# Fitting a nanobody to a KTSC domain-containing protein

A strand surface that mixes aromatic rings, aliphatic side chains and charges poses an awkward chemical problem. A binder must cover the greasy parts while compensating any polar group it cuts off from water. Such a surface is the site here, on a KTSC domain-containing protein from Flavobacteriales. All structures and binding outcomes that follow come from computation, not measurement.

Target sequence: MNKEKFISKIQSGQACHYIYDENEQNENTGIVKVWLYNDEIILTWEECPKGLQYDESSYSKDEVHNFSSFEELDNFFNDNSIFYINFKS

Starting nanobody: QVQLVESGGGLVQPGRSLRLSCAASGYTLRFRPSAWYRQAPGKQRELVASIIDKRFPKYADSVKGRFTISRDNGKNTVYLQMNSLKPEDTAVYYCNVGSEEYWGQGTQVTVSS

Backbone model:
Amino acid sequence: MNKEKFISKIQSGQACHYIYDENEQNENTGIVKVWLYNDEIILTWEECPKGLQYDESSYSKDEVHNFSSFEELDNFFNDNSIFYINFKS
Amino acid sequence: QVQLVESGGGLVQPGRSLRLSCAASGYTLRFRPSAWYRQAPGKQRELVASIIDKRFPKYADSVKGRFTISRDNGKNTVYLQMNSLKPEDTAVYYCNVGSEEYWGQGTQVTVSS
Repeated sequence: MNKEKFISKIQSGQACHYIYDENEQNENTGIVKVWLYNDEIILTWEECPKGLQYDESSYSKDEVHNFSSFEELDNFFNDNSIFYINFKS
Repeated sequence: QVQLVESGGGLVQPGRSLRLSCAASGYTLRFRPSAWYRQAPGKQRELVASIIDKRFPKYADSVKGRFTISRDNGKNTVYLQMNSLKPEDTAVYYCNVGSEEYWGQGTQVTVSS
């Protein structure tokens, strides 16, 4: 979705997520999830090596991030090459 | 083909426990939405519990503190642990994966004195 729609979805109390497990160029599969909780923007990022989805101990990422504003979230997206176009609600 | 196999329903007395299972094939549950819904006779289907990531499951207010949703990625299975069952919990329980994309056949839970 575009950035404006993404922000609107989060502000309305919906979660947005980006799942990457269909790109043959990636060595990993995972999810980025974003929602609003107690006036903070919460982002979770879970990732495992491709092919190890059924291994409960397989993580290349297992992160939780909190942001006070959409500007901070946008900076995190830019720093980590995360794009609004890849998100669904 | 996506298949969802539900189990664990039955007839139980008030205050007892049941554990529902939904085993998926043809669809990997890890990193994807999974949920339990229920429908009582003459009522609309309602969300009971949902999970997409392991940290932040969601519950209907009527089941908070009594029900727990969980997922076992190794078995590709989502569970609903139902404790302190009440007659009001009597319903057909449905497994849902992929944000309403796939549904199980439903399993009956009956709580009666």

Numbering runs sequentially along each chain, without an antibody scheme. Every swap is in the nanobody and is made on the working design, the best so far. Initially, the nanobody's CDR1 loop reaches target residues including Ile19, Ile31 and Gln53, while CDR2 meets Lys33, Trp35 and Asp62.

## Asp53→Tyr

Asp53→Tyr likely disfavors complex formation. This CDR2 aspartate forms a salt bridge with target Lys33 and a hydrogen bond to Thr44. A bulky, neutral tyrosine cannot replace the charge pairing, which may be why the variant has no reliable placement. The starting design stays.

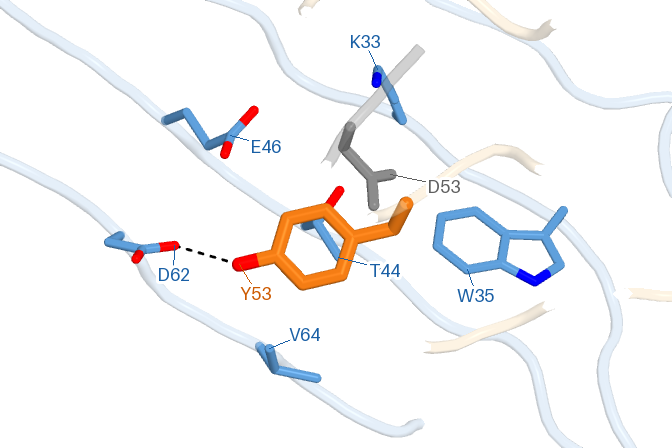
Asp53→Tyr near target Lys33, Thr44 and Glu46, with the old side chain gray, the new one orange and target residues blue. Only one of the repeated predictions is pictured each time, with dashes for its possible hydrogen bonds; the text counts only contacts that most of the models share.

## Phe31→Trp/Ile52→Leu/Phe56→Leu

This variant is predicted to be a worse binder than the working design. In CDR1, Phe31 rests against target Ile31 and Cys48; in CDR2, Ile52 meets target His17, Ile31 and Lys33, and Phe56 meets Trp35 and Thr44. The replacements remain hydrophobic, yet the pose becomes uncertain. Shape probably matters, though no single swap can be blamed.

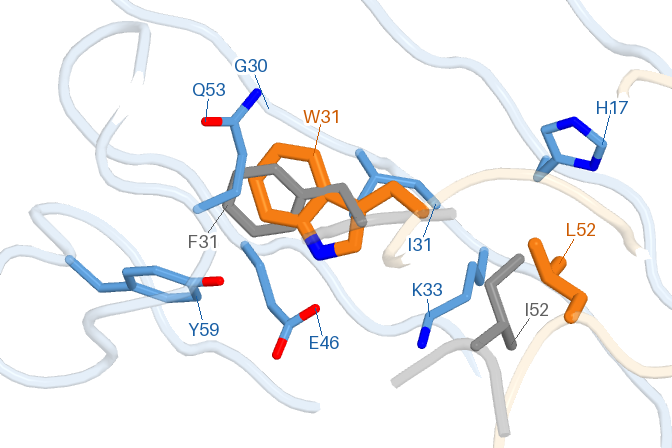
Phe31→Trp and Ile52→Leu near target His17, Ile31 and Lys33.

## Phe31→Leu/Arg55→Asn

With Phe31→Leu/Arg55→Asn, the predicted grip is looser than before. Leucine offers less surface than the Phe31 ring, and asparagine lacks the charge that pairs CDR2's Arg55 with target Asp62. Either loss could account for the lack of a dependable pose.

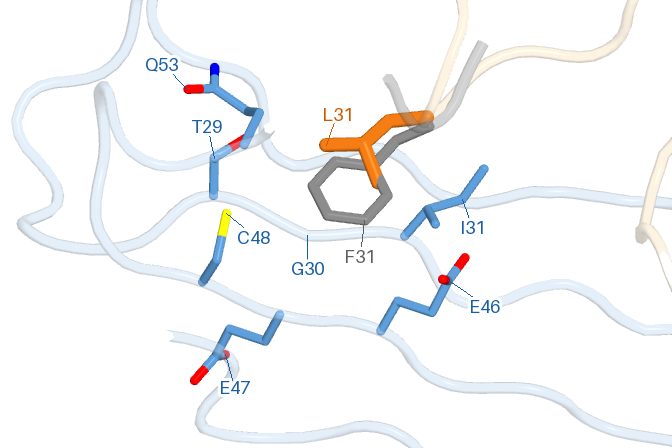
Phe31→Leu beside target Ile31, Glu46 and Cys48.

## Phe56→Tyr/Gly98→Asn

Phe56→Tyr/Gly98→Asn likely favors complex formation. Where Phe56 meets target Trp35 and Thr44, Tyr56 lies against Trp35, Tyr37, Ile42 and Val64, a patch well suited to an aromatic ring. In CDR3, Gly98 has no lasting contact, and Asn98 only grazes target His17 and Ile19. Nanobody Phe31 also gains a backbone hydrogen bond to target Lys33. Tyrosine looks the likelier contributor, but the swaps are not separated. Both enter the working design.

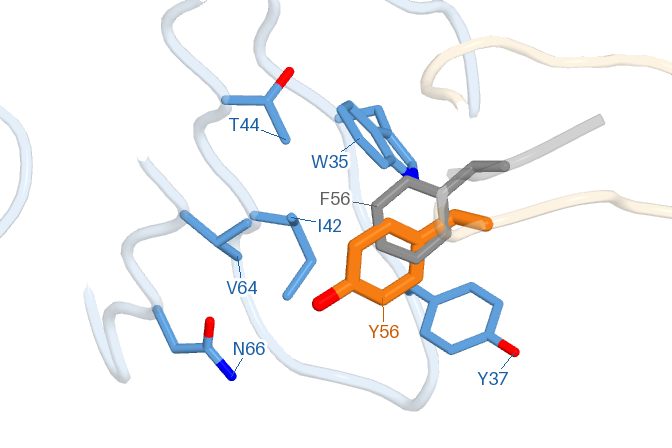
Phe56→Tyr among target Trp35, Tyr37, Ile42 and Val64.

## Arg32→Lys/Lys54→Arg/Tyr56→Lys

This variant is predicted to bind far worse than the working design, and cannot be placed with confidence. Two swaps preserve charge: CDR1's Arg32 pairs with target Asp21, and CDR2's Lys54 with Asp62. The third puts a flexible cation where a ring covers the target's Trp35 patch. That is the most drastic chemistry, though not a proven cause.

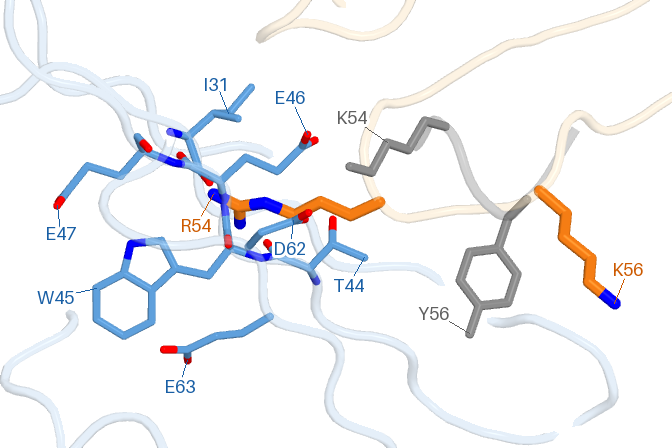
Lys54→Arg and Tyr56→Lys, with the variant laid onto the earlier pose, near target Thr44, Glu46 and Asp62.

## Arg30→Ser/Lys54→Val/Tyr56→His

The modelled grip of this variant is much looser than before, with no clear pose. CDR1's Arg30 donates hydrogen bonds to the target backbone at Leu52, Asp55 and Ser58, a span serine cannot cover. Valine gives up Lys54's salt bridge to target Asp62, and histidine is smaller and more polar than Tyr56. These costs may add up.

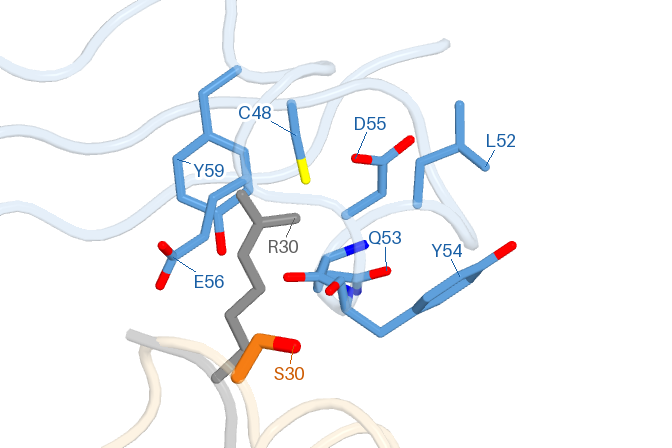
Arg30→Ser beside target Leu52, Gln53 and Asp55.

## Arg30→Met/Ile52→Ala/Ser99→Gly

Arg30→Met/Ile52→Ala/Ser99→Gly likely disfavors complex formation strongly. Methionine keeps much of arginine's length without its hydrogen-bond donors. Alanine removes most of the side chain that Ile52 now sets against target Ala15, Lys33 and Trp35. CDR3's Ser99 merely brushes target His17 and Ser89. No trustworthy pose emerges to apportion the loss.

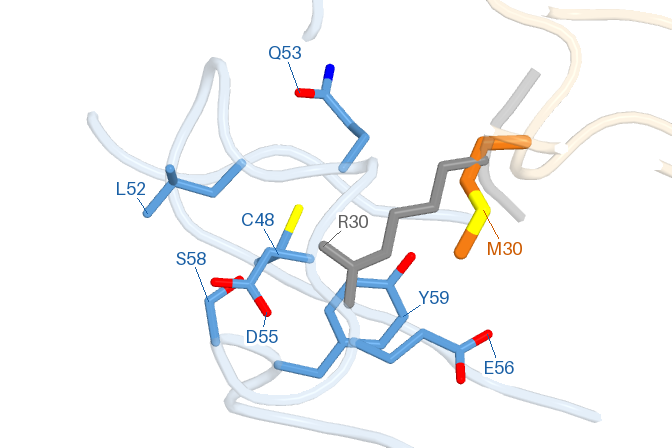
Arg30→Met beside target Leu52, Gln53 and Ser58.

## Ser99→Gly

Alone, Ser99→Gly gives a better predicted binder than the working design. Glycine skims the same target residues, but neighboring nanobody Glu100 gains a backbone-to-backbone hydrogen bond with target Ser89. Nanobody Asn73 loses its bond to target Glu56. Glycine's flexibility may let CDR3 settle closer, and the previous loss probably involves the other swaps. Gly99 is kept.

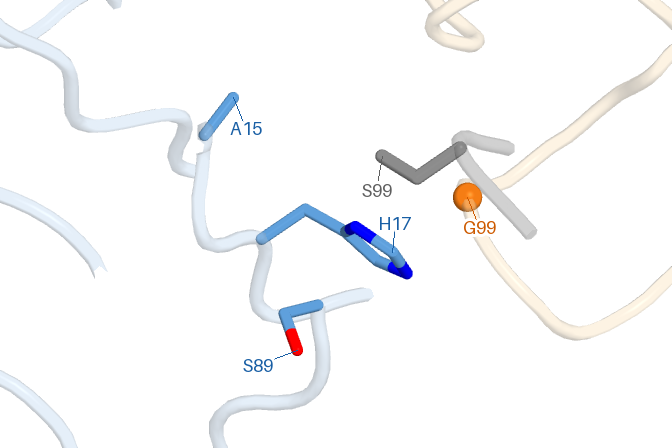
Ser99→Gly near target Ala15, His17 and Ser89.

## Arg55→Pro

With Arg55→Pro, the predicted grip is far looser than before. Arg55 pairs with target Asp62 and leans on Val64. Proline removes the charge and the reach while constraining the CDR2 backbone, any of which could leave the pose as unresolved as it is here.

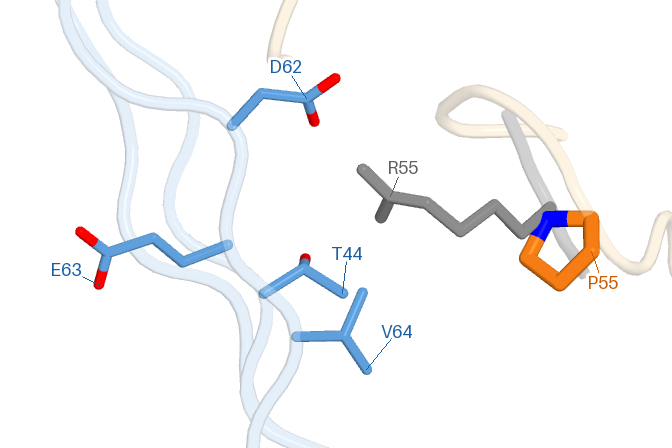
Arg55→Pro, with the variant laid onto the earlier pose, near target Asp62 and Val64.

## Ile52→Tyr

Ile52→Tyr likely disfavors complex formation by a wide margin. Tyrosine retains the contacts with target Ala15 and Lys33 but loses Trp35. Nanobody Phe31 also loses its backbone bond to target Lys33 and its contact with Tyr59. The ring may be too large to fit without disturbing CDR1, so Ile52 stays.

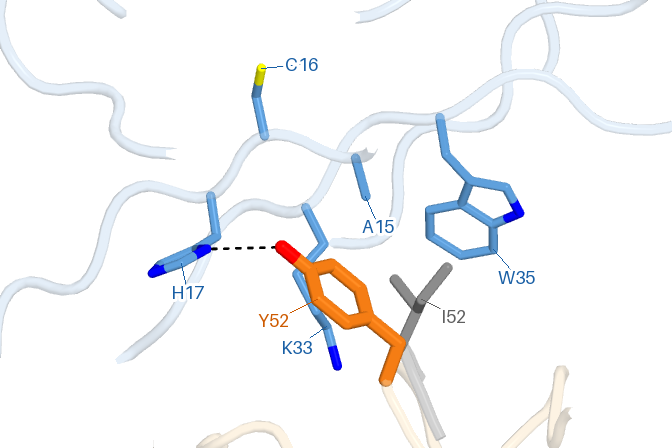
Ile52→Tyr near target Ala15, Lys33 and Trp35.

## Arg30→Asn/Arg32→Ser/Ile52→Arg

This variant is expected to be a far worse binder than the working design, and its placement is unreliable. Shorter side chains replace Arg30, with its bonds to the target backbone, and Arg32, with its bridge to target Asp21. Arg52 meanwhile brings positive charge toward target Lys33. Each is a plausible liability.

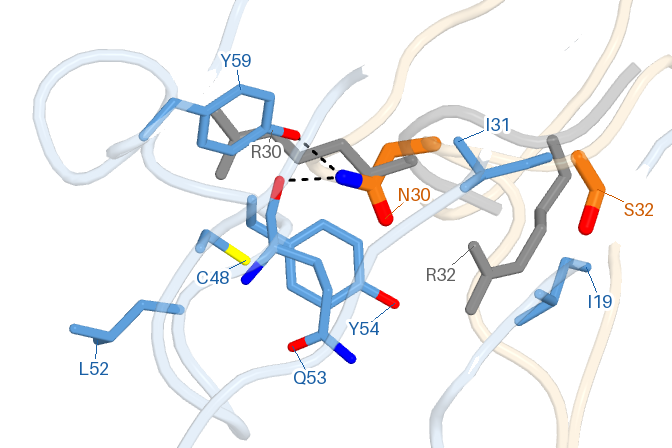
Arg30→Asn and Arg32→Ser near target Ile19, Ile31 and Gln53.

## Lys54→Arg

By itself, Lys54→Arg makes the predicted grip tighter than before. Both side chains form salt bridges with target Glu46 and Asp62 and a hydrogen bond to Tyr59, so the contacts do not explain the gain. Arginine's broad guanidinium may span those partners more comfortably. Arg54 is carried forward, and looks an unlikely culprit in the earlier triple swap containing it.

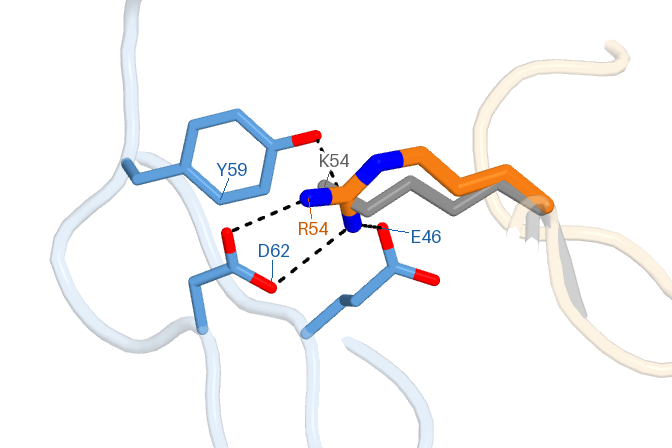
Lys54→Arg among target Glu46, Tyr59 and Asp62.

## Arg32→Gln

Arg32→Gln likely disfavors complex formation sharply, leaving no convincing pose. Arg32 lies along target Ile19 and pairs with Asp21, whereas glutamine is shorter and neutral. This arrangement seems to need arginine's reach, its charge, or both.

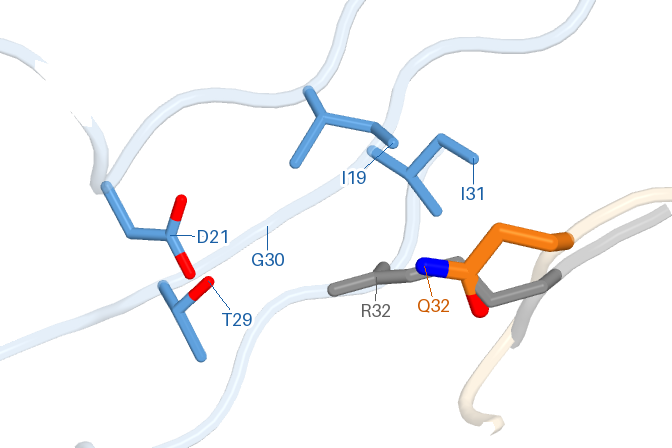
Arg32→Gln near target Ile19 and Asp21.

## Phe31→Tyr

The Phe31→Tyr variant is predicted to bind far worse than the working design. Phe31 contacts target Ile31, Glu46, Glu47, Cys48 and Tyr59. With the added hydroxyl, the nanobody shifts and the ring sits against target Ile19 and Ile31. Nanobody Arg30 gains a backbone bond to target Lys33 and a bridge to Glu46, but loses its bonds to the Leu52 and Asp55 backbone. The exchange appears unprofitable, and Phe31 stays.

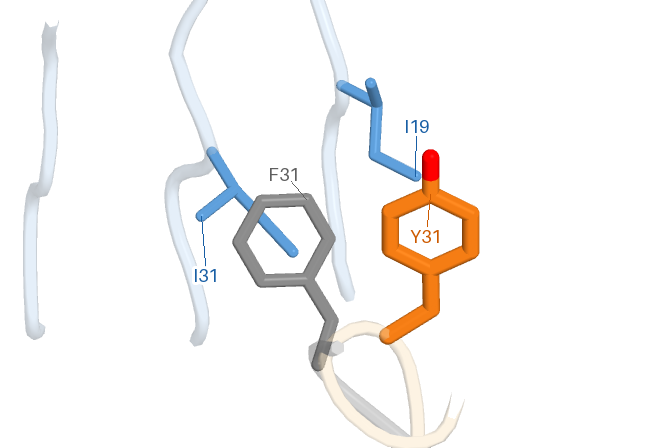
Phe31→Tyr, with the old binder laid onto the new pose, beside target Ile19 and Ile31.

## Arg30→Phe

With Arg30→Phe, the modelled grip is looser than before. The ring rests against target Gln53 and Tyr54 but cannot reproduce arginine's hydrogen bonds to that loop. Nanobody Phe31 also loses touch with target Glu47, Cys48 and Tyr59. The new packing apparently falls short of repaying these losses.

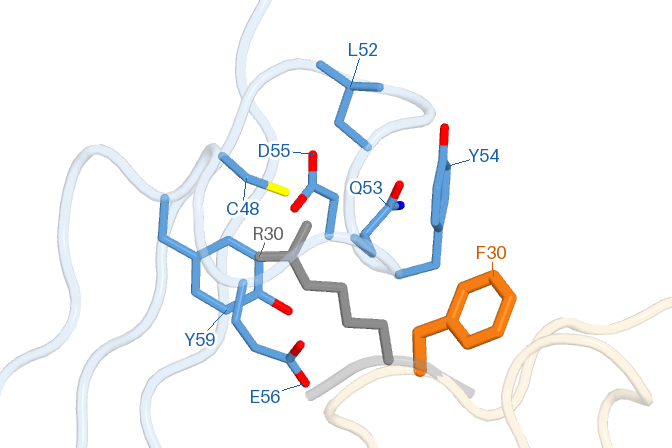
Arg30→Phe beside target Gln53 and Tyr54.

## Pro57→Ile

Pro57→Ile likely disfavors complex formation. This CDR2 proline makes no persistent target contact, and isoleucine only grazes target Tyr37, yet the pose moves. Nanobody Arg30 again trades backbone bonds around target Leu52 for Lys33 and Glu46. Proline may act indirectly, by shaping the loop. The working design is unchanged.

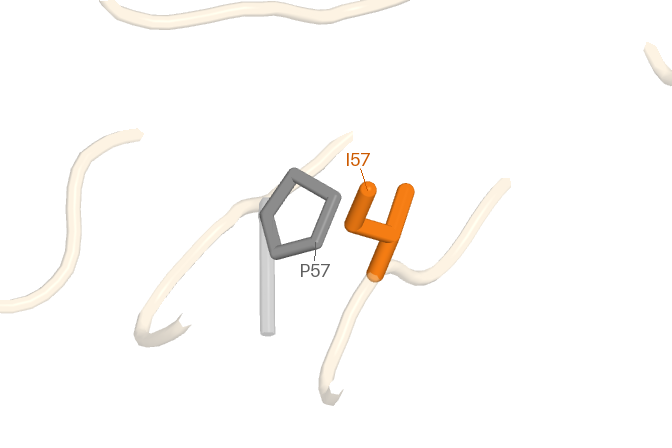
Pro57→Ile, with no target residue close enough to be drawn.

## Arg30→Phe/Phe31→Tyr/Pro57→Ile

Together, these swaps give a better predicted binder than the working design, although each alone is predicted to hurt. The nanobody shifts. Phe30 lies against target Tyr54 and bonds through its backbone to Lys33, Tyr31 covers target His17, Ile19 and Ile31, and Ile57 brushes Tyr37. Nanobody Arg32 leaves target Asp21 for the backbone of Ser89, while Arg54 gains a salt bridge to target Glu56.

One reading is that Tyr31 and Ile57 encourage a new seating in which Arg30's original bonds are forfeited anyway, making a ring there more useful. The pairs are untested, so the credit belongs to the combination. All three are kept.

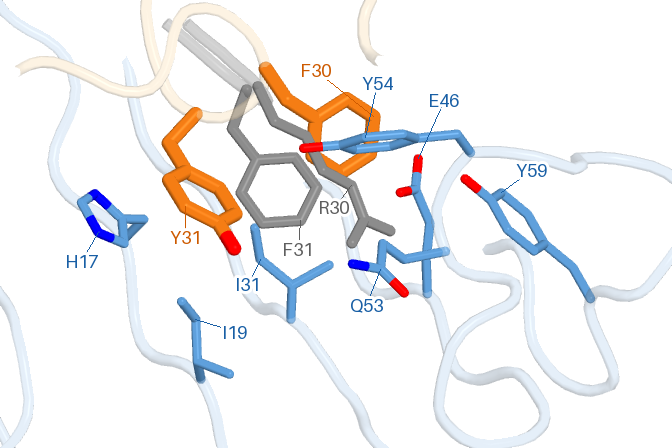
Arg30→Phe and Phe31→Tyr, with the old binder laid onto the new pose, near target His17, Ile19, Ile31 and Tyr54.

## The final design

This last variant is the best overall, with a confidently modelled interface and far better predicted binding than the start. It carries Arg30→Phe/Phe31→Tyr/Lys54→Arg/Phe56→Tyr/Pro57→Ile/Gly98→Asn/Ser99→Gly.

Final sequence: QVQLVESGGGLVQPGRSLRLSCAASGYTLFYRPSAWYRQAPGKQRELVASIIDRRYIKYADSVKGRFTISRDNGKNTVYLQMNSLKPEDTAVYYCNVNGEEYWGQGTQVTVSS

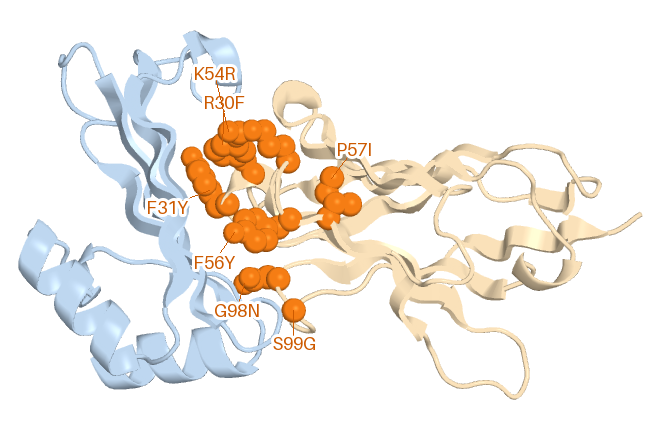
The whole final complex, with the target pale blue, the binder pale orange and side chains that differ from the start as orange spheres.

## What this target wants from a binder

The predictions favor aromatic cover for the target's hydrophobic patches: nanobody Tyr56 over Trp35, Tyr37, Ile42 and Val64, and Tyr31 over His17, Ile19 and Ile31, with Phe30 against Tyr54. The rings at 30 and 31 are favored as a set with Ile57; in the original seating, Arg30 and Phe31 do better. Position 52 suits a compact, branched isoleucine beside target Trp35.

The acidic region is best met by long cations, with nanobody Arg54 reaching target Glu56 and Asp62, and Arg55 reaching Glu46 and Asp62. Arg32 is also worth retaining. In CDR3, Asn98 and a flexible Gly99 bond to the target backbone at Ala15 and Gly13.

The predictions discourage proline at nanobody position 55, glutamine at 32 and tyrosine at 52 or 53, although Asp53 ends up near the like charge of target Glu46 and is not retested there. Above all, they caution against judging coupled swaps only one at a time, because the side chain a position needs depends on how the whole nanobody sits.